Scientist: The target is an mRNA interferase from Streptosporangiaceae: MLELRRGDIVYVFLHGRVGFERNDDHYVNGRPALVIQNDGGNSRRSQTIVATLTGARAYKNKPTQVLVGKEELGAGGKDSVIDCGDILTIDRRRINECMGVWASLSPSTMRAVDAALQKSLALPRTS

The starting binder is this nanobody, with residues numbered sequentially along each chain: DVQLVESGGGLVQPGGSLRLSCAASESIFRNHAMAWYRQGPGEQRELVAVIAVSGEAEYADSVKGRFTISRDNAKNMVYLLMSNLRPEDTAVYYCNRRNRDPWGQGTQVTVSS

Modelled complex:
């Protein structure tokens, strides 16, 4: 079983989704996703909470989006957008263990993610 | 307790080859993509290559076609085969599970006439 931490990038299988819900079409290894659940939940639950990633072409400068450079995601990877409007609770069995924990985001990128989540969920600013 | 040990560096002429090895503890290695980084004199540490648990690999543009990353999951080993080495490849090379503590001491590669 993978040890997950908030800020980890994993690949997830999202088959069986409907309508405009994000799925893993076009993603042989599953869709890249950011673990956003707190580590207490990550250590105890069979489920985790993720925000999906998509290509940088989808960036529209929304306060709910965070650009992540290819330097942080992979040596030959692509610039991506973390879509904090696309938050999912998933069973851990959806995680592609053959890919494993692919990357972990920097604290500065995670602070941008925190701000985007606050905006997406209409949470009050805490600082 | 040493949990990452890089080895295999040395002095080599331009155009030469070296194979770097990294021994990692199971707790660092298991279920993680592993990577090689390098840091030249006065430079920041940069990502060179990444390998998934399954063996799928990605490379920085500067080394693509010359370097090959591989892993042995049974032995908790990661390797970097470096070919056609150039003076700009001179650096201390580190293996890691994607920029997370702990780091090893690294292994020096020097490419010089």
């Amino acid at each position: 079983m993978l040890e997950l931490r908030r800020g980890d990038i994993v690949y997830v299988f999202l088959h069986g989704r409907v309508g405009f819900e994000r799925n893993d079409d076009h993603y042989v290894n599953g869709r890249p996703a950011l673990v956003i659940q707190n580590d207490g939940g990550n250590s105890r639950r069979s489920q985790t909470i993720v925000a999906t990633l998509t290509g940088a072409r989808a960036y529209k400068n929304k306060p709910t989006q965070v650009l992540v450079g290819k330097e942080e995601l992979g040596a030959g990877g692509k610039d991506s957008v973390i879509d904090c409007g696309d938050i999912l609770t998933i069973d851990r069995r959806r995680i592609n263990e053959c890919m494993g924990v692919w990357a972990s985001l920097s604290p500065s990128t995670m602070r941008a993610v925190d701000a985007a989540l606050q905006k997406s969920l209409a949470l009050p600013r805490t600082s | 307790d040493v949990q990452l040990v890089e080895s295999g560096g040395g002095l080599v002429q331009p155009g030469g080859s070296l194979r770097l090895s990294c021994a990692a503890s199971e707790s660092i290695f298991r279920n993680h993509a592993m990577a090689w980084y390098r840091q030249g004199p006065g430079e920041q540490r940069e990502l060179v290559a990444v390998i998934a648990v399954s063996g799928e690999a990605e490379y920085a543009d500067s080394v693509k076609g010359r370097f090959t990353i591989s892993r042995d999951n049974a032995k908790n080993m990661v390797y970097l085969l470096m070919s056609n080495l150039r003076p700009e490849d001179t650096a201390v090379y580190y293996c890691n599970r994607r920029n997370r503590d702990p780091w090893g001491q690294g292994t020096q590669v020097t490419v010089s006439s």

All structures and binding effects here are model predictions, not experimental findings.

In the binder's CDR3, R100 forms a salt bridge with target D8 and rests against S104, close to the target's R5. Does R100->S compromise binding relative to the starting design?

Colleague: No, it's a predicted improvement and becomes the baseline. Serine makes no lasting contact, but binder R98 and N99 gain hydrogen bonds to the target backbone at E72 and S104, respectively. Those bonds, plus relief from repulsion with R5, may outweigh the lost salt bridge.

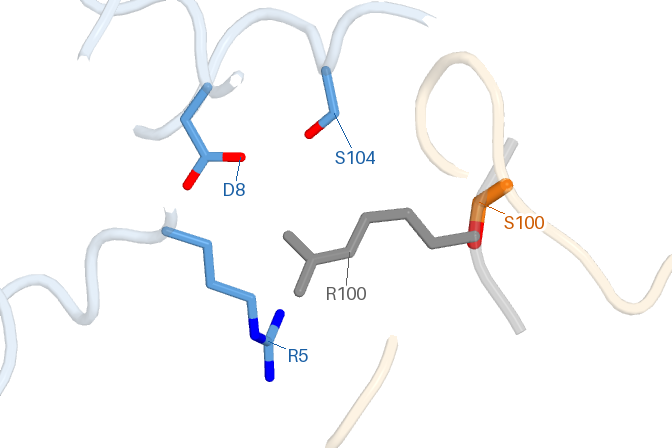
R100->S beside target R5, D8 and S104, with the old side chain gray, the new one orange and target residues blue. In every panel, a dashed line is a polar contact in that particular model; the text follows the consensus of the predictions, so the two can differ.

Scientist: Y59 in CDR2 shares a backbone hydrogen bond with target G76. If we swap in Y59->W, does the binder hold on any differently?

Colleague: Not really; predicted binding is about the same, so the baseline stays. Tryptophan only grazes target A75 and G76, while binder E58 picks up a bond to the G76 backbone, perhaps compensating.

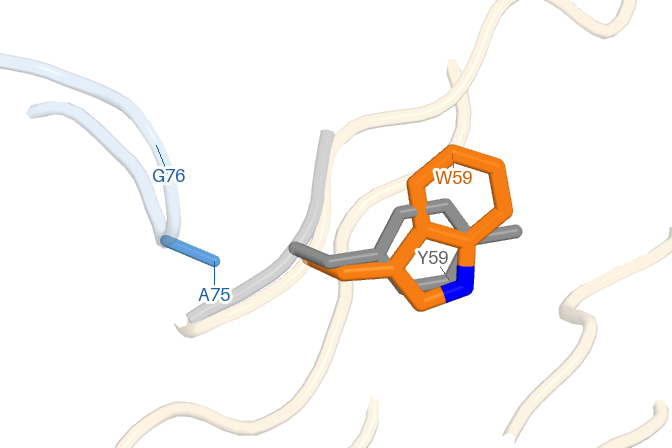
Y59->W with target A75 and G76.

Scientist: A33 in CDR1 pairs its backbone with target V101 and sits against W102. Would A33->L likely compromise the binder's hold?

Colleague: Yes, severely, according to the prediction. No reliable binding arrangement emerges. With the two backbones so close, there is probably too little room for leucine.

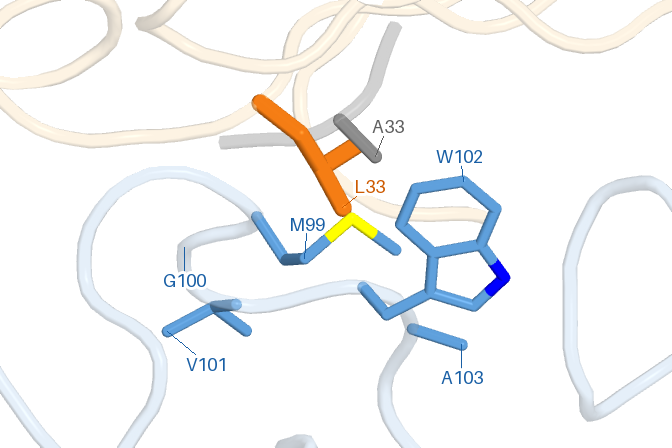
A33->L with target residues M99 through A103.

Scientist: I51 in CDR2 only brushes target W102. Does I51->W compromise binding relative to the baseline?

Colleague: Yes, predicted binding is far worse, and the binder can't be placed with confidence. That faint contact doesn't explain it; the large ring might disturb the nanobody's own packing.

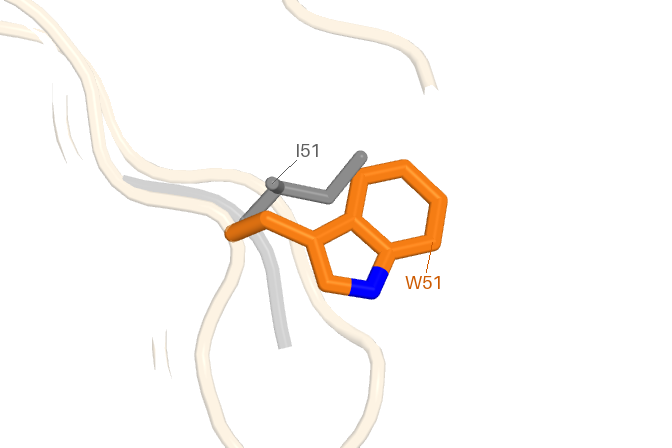
I51->W, laid onto the baseline pose.

Scientist: Binder R98, in CDR3, hydrogen-bonds to the backbone of target E72 and L73 and leans on W102 and A103. With R98->P, does the binder hold on any differently?

Colleague: Yes, it's predicted to lose much of its hold, with no dependable placement. Proline's ring restricts the backbone, which may distort the loop.

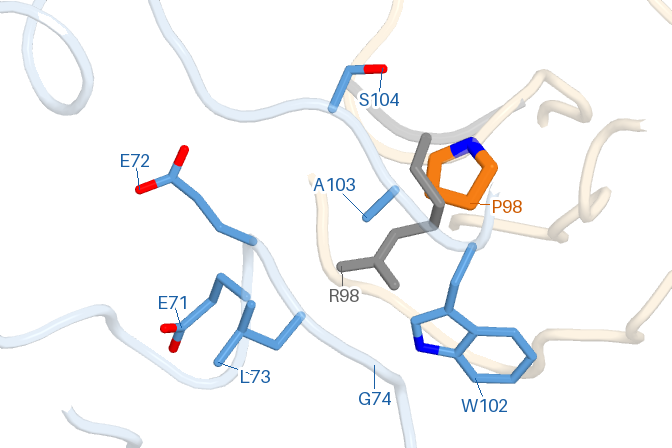
R98->P, laid onto the baseline pose, with target E72, L73, W102 and A103.

Scientist: Would R98->V, replacing that same arginine, likely compromise the hold?

Colleague: Unlikely; the hold is expected to tighten, and this variant becomes the baseline. Valine simply nestles against target A103. A compact hydrophobic group seems sufficient, which suggests that proline's problem is backbone geometry more than missing side-chain bonds.

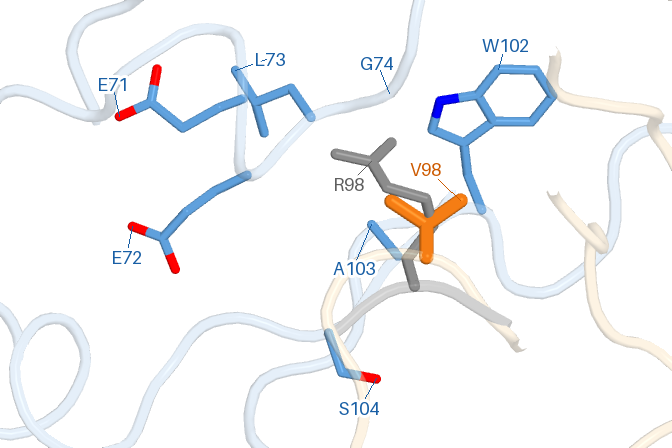
R98->V with target E72, L73, W102 and A103.

Scientist: H32 in CDR1 lies against target V101. Does H32->M compromise binding?

Colleague: Yes, modelled binding falls sharply, and the binder's position becomes uncertain. Methionine is hydrophobic enough to suit a valine, so the histidine's flat ring may be what matters.

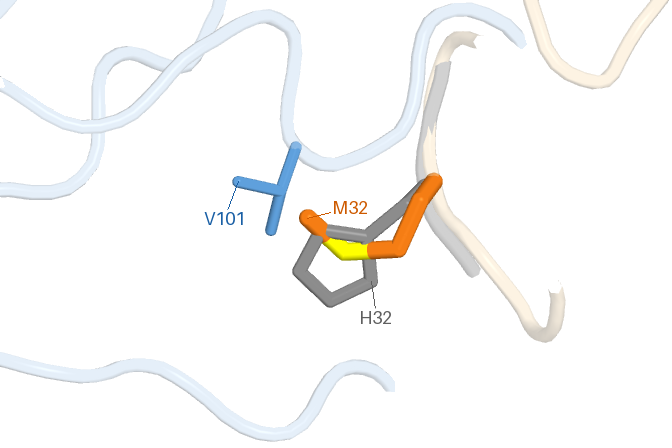
H32->M with target V101.

Scientist: Binder A33 still bonds to the backbone of target V101 and touches W102. If we put A33->L into the current baseline, does the hold change?

Colleague: Yes, again the predicted hold is far weaker, with no trustworthy pose. The valine now in CDR3 apparently does nothing to make room here.

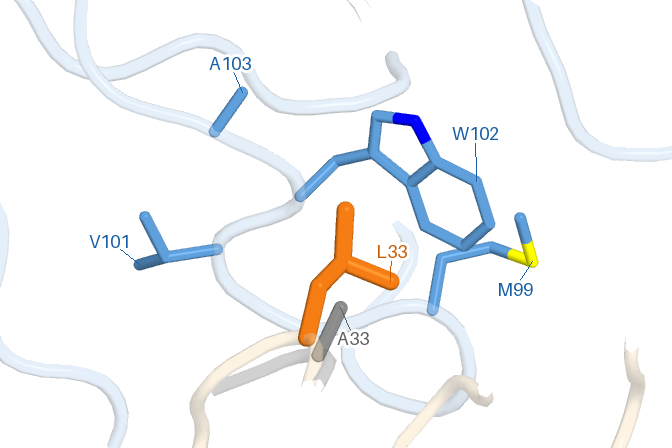
A33->L, laid onto the baseline pose, with target M99, V101, W102 and A103.

Scientist: Binder N99, in CDR3, touches and hydrogen-bonds to target E72, and also bonds to the S104 backbone. Would N99->G likely compromise the hold?

Colleague: Yes, it's expected to weaken. Glycine hardly reaches either residue, although binder V98 gains a backbone bond with target S104. That probably can't replace the amide's bonds.

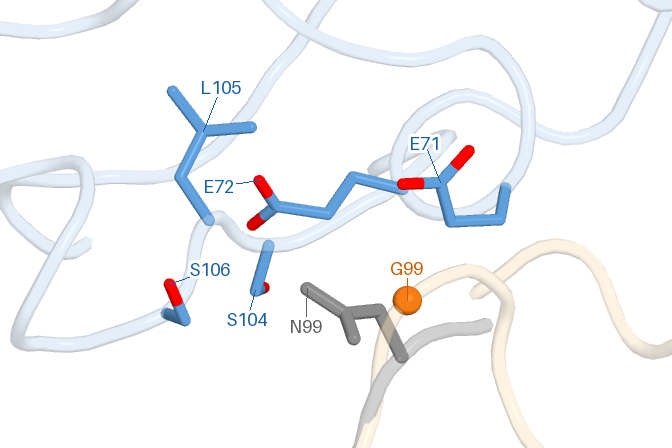
N99->G with target E72 and S104.

Scientist: Binder V98 rests on target A103. Does V98->Y compromise binding?

Colleague: Yes, the predicted loss is large, and no convincing complex forms. Tyrosine's rigid ring probably can't fit where compact valine and flexible arginine can.

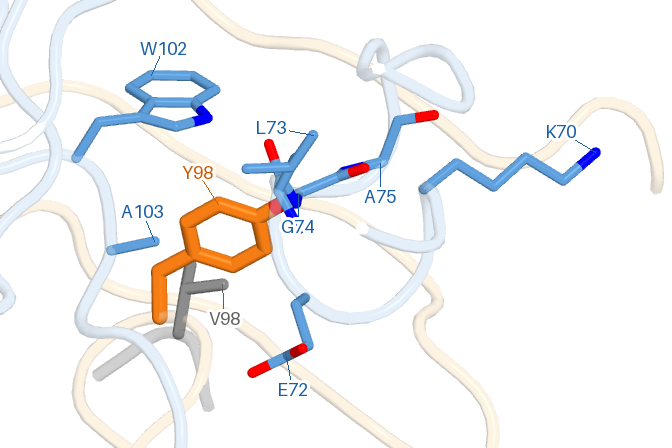
V98->Y, laid onto the baseline pose, with target E72, L73, W102 and A103.

Scientist: V53 in CDR2 shares a backbone hydrogen bond with target C98 and presses against target M99. If we swap in V53->S, does the hold change?

Colleague: Yes, the computed hold drops steeply, leaving the placement unclear. Serine could still offer the backbone bond, so losing hydrophobic contact with methionine is a likelier cause.

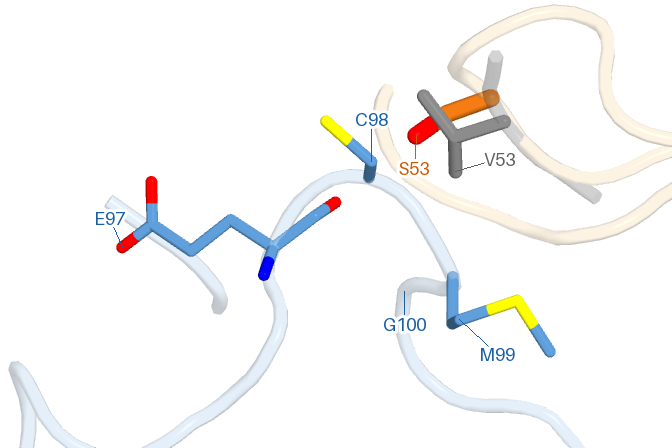
V53->S with target C98 and M99.

Scientist: E58 in CDR2 bonds to the backbone of target G76 and touches both G76 and W102. Would E58->R likely compromise the hold?

Colleague: Unlikely; it's predicted to tighten, making this the baseline. Arginine hydrogen-bonds to target Y11 and lies along A75 and W102. Its length probably lets the stem pack while the tip reaches a polar partner.

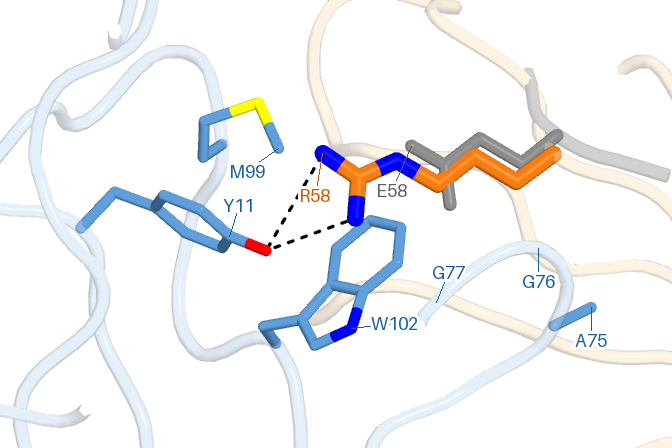
E58->R with target Y11, A75, G76 and W102.

Scientist: Binder N99 still bonds to target E72 and S104. Does N99->T compromise binding?

Colleague: No, predicted binding roughly matches the baseline, which stays. Threonine gives up those bonds but settles against target S104, which may compensate.

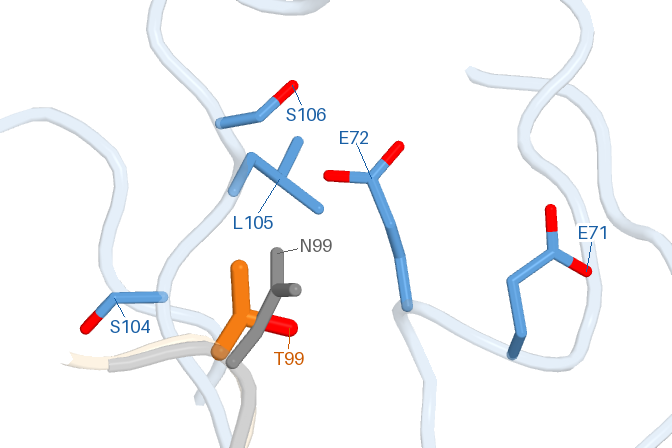
N99->T with target E72 and S104.

Scientist: A52 in CDR2 sits against target M99 and W102. With A52->L, does the binder hold on any differently?

Colleague: Yes, the modelled hold is far weaker. The binder shifts, and leucine touches only W102. Binder A33 loses its backbone bond with target V101, and binder L47 and V50 leave target G74. The extra bulk seems to pry the surfaces apart.

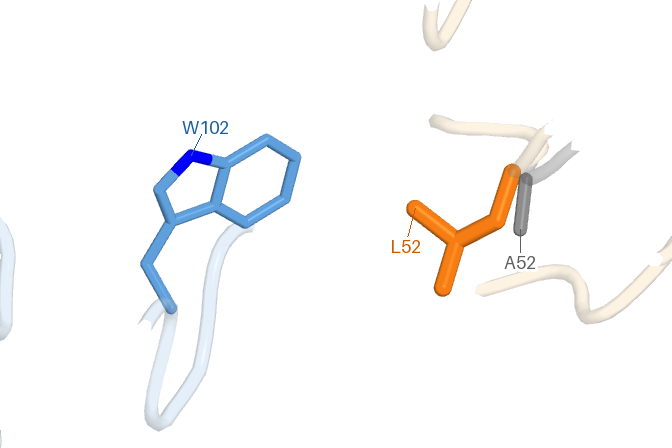
A52->L with target W102, the baseline binder laid onto the new pose.

Scientist: N31 in CDR1 touches target L2 and pairs its backbone with target V101. Would N31->T likely compromise the hold?

Colleague: Yes, it's expected to loosen. Threonine keeps both contacts, so they don't explain it. Binder A52 loses touch with target W102, perhaps through a subtle shift.

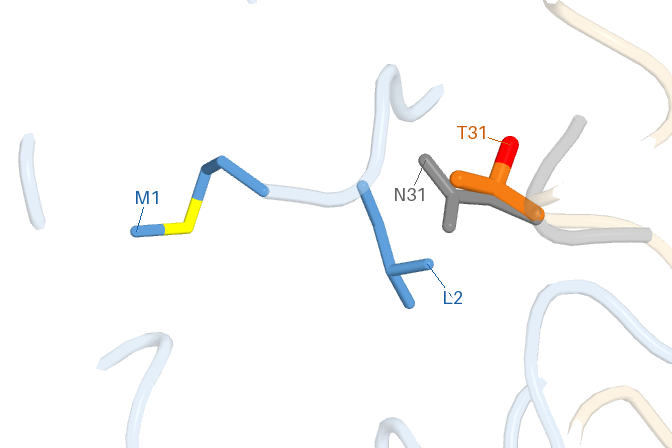
N31->T with target M1 and L2.

Scientist: Back to binder H32, against target V101. Does H32->Q compromise binding?

Colleague: Yes, predicted binding is much worse, with no reliable placement. Neither polar glutamine nor hydrophobic methionine substitutes, again suggesting that the ring matters.

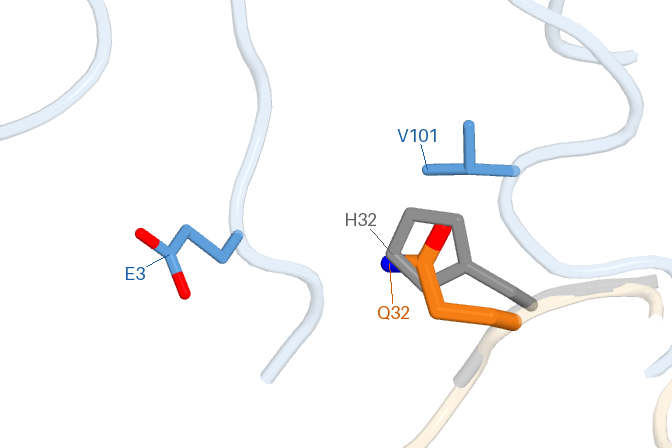
H32->Q with target E3 and V101.

Scientist: If we swap in N99->Y, where the binder's asparagine bridges target E72 and S104, does the hold change?

Colleague: Yes, it's predicted to weaken. Tyrosine leans on E72 but makes neither hydrogen bond. Like glycine, and unlike threonine, it lacks firm contact of its own with S104, which may be the difference.

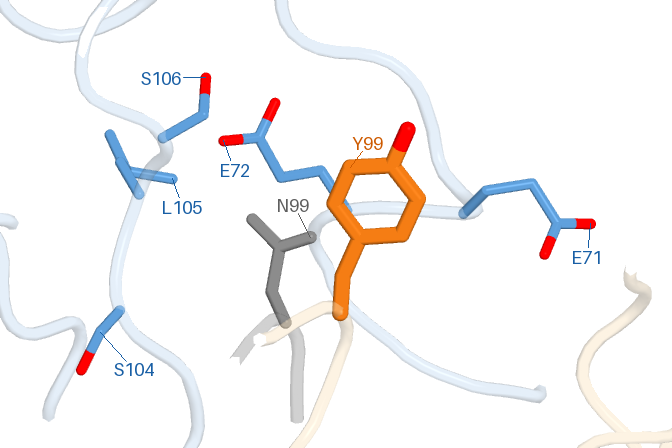
N99->Y with target E72 and S104.

Scientist: Binder R58 bonds to target Y11 and rests on A75 and W102. Would R58->M likely compromise the hold?

Colleague: Yes, a weaker hold is expected. Methionine keeps the packing but loses the Y11 bond, suggesting that arginine's polar tip contributes.

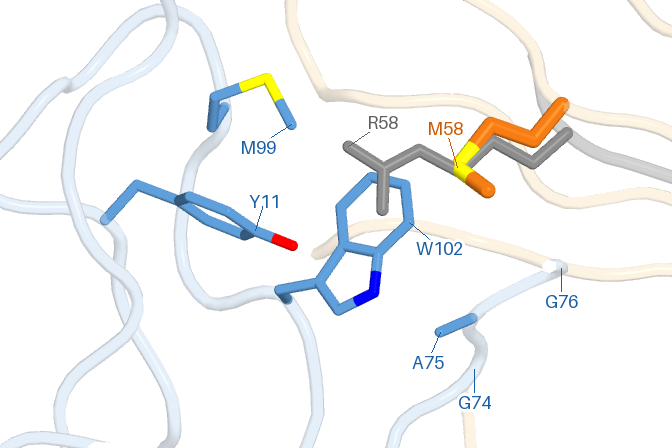
R58->M with target Y11, A75 and W102.

Scientist: Which design comes out best overall?

Colleague: The one carrying the mutations E58->R/R98->V/R100->S. It's predicted to bind far better than the start, with a confidently modelled interface: DVQLVESGGGLVQPGGSLRLSCAASESIFRNHAMAWYRQGPGEQRELVAVIAVSGEARYADSVKGRFTISRDNAKNMVYLLMSNLRPEDTAVYYCNRVNSDPWGQGTQVTVSS

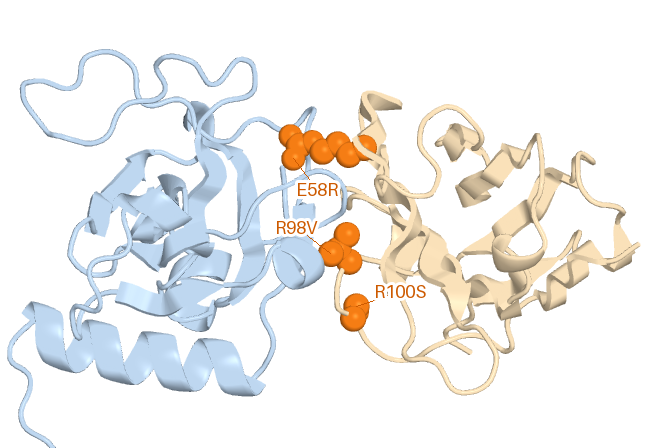
The final complex, with the target pale blue, the binder pale orange and the mutated side chains as orange spheres.

Scientist: What does this target want from a binder?

Colleague: The predictions favor a close fit along target C98 through S104. Binder N31 and A33 pair backbones with target V101, binder V53 and S54 do so with target C98, and binder A33, V50, A52 and R58 gather around target W102.

On the binder, they favor small alanines at 33 and 52, asparagine at 31, histidine at 32, and compact hydrophobic valines at 53 and 98. Position 58 suits a long hydrogen-bond donor reaching target Y11, and 99 suits asparagine or threonine touching target S104.

They argue against bulk at 33, 51 or 52, serine at 53, proline or tyrosine at 98, and glycine or tyrosine at 99. At 100, near target R5, they prefer neutral serine to another positive charge.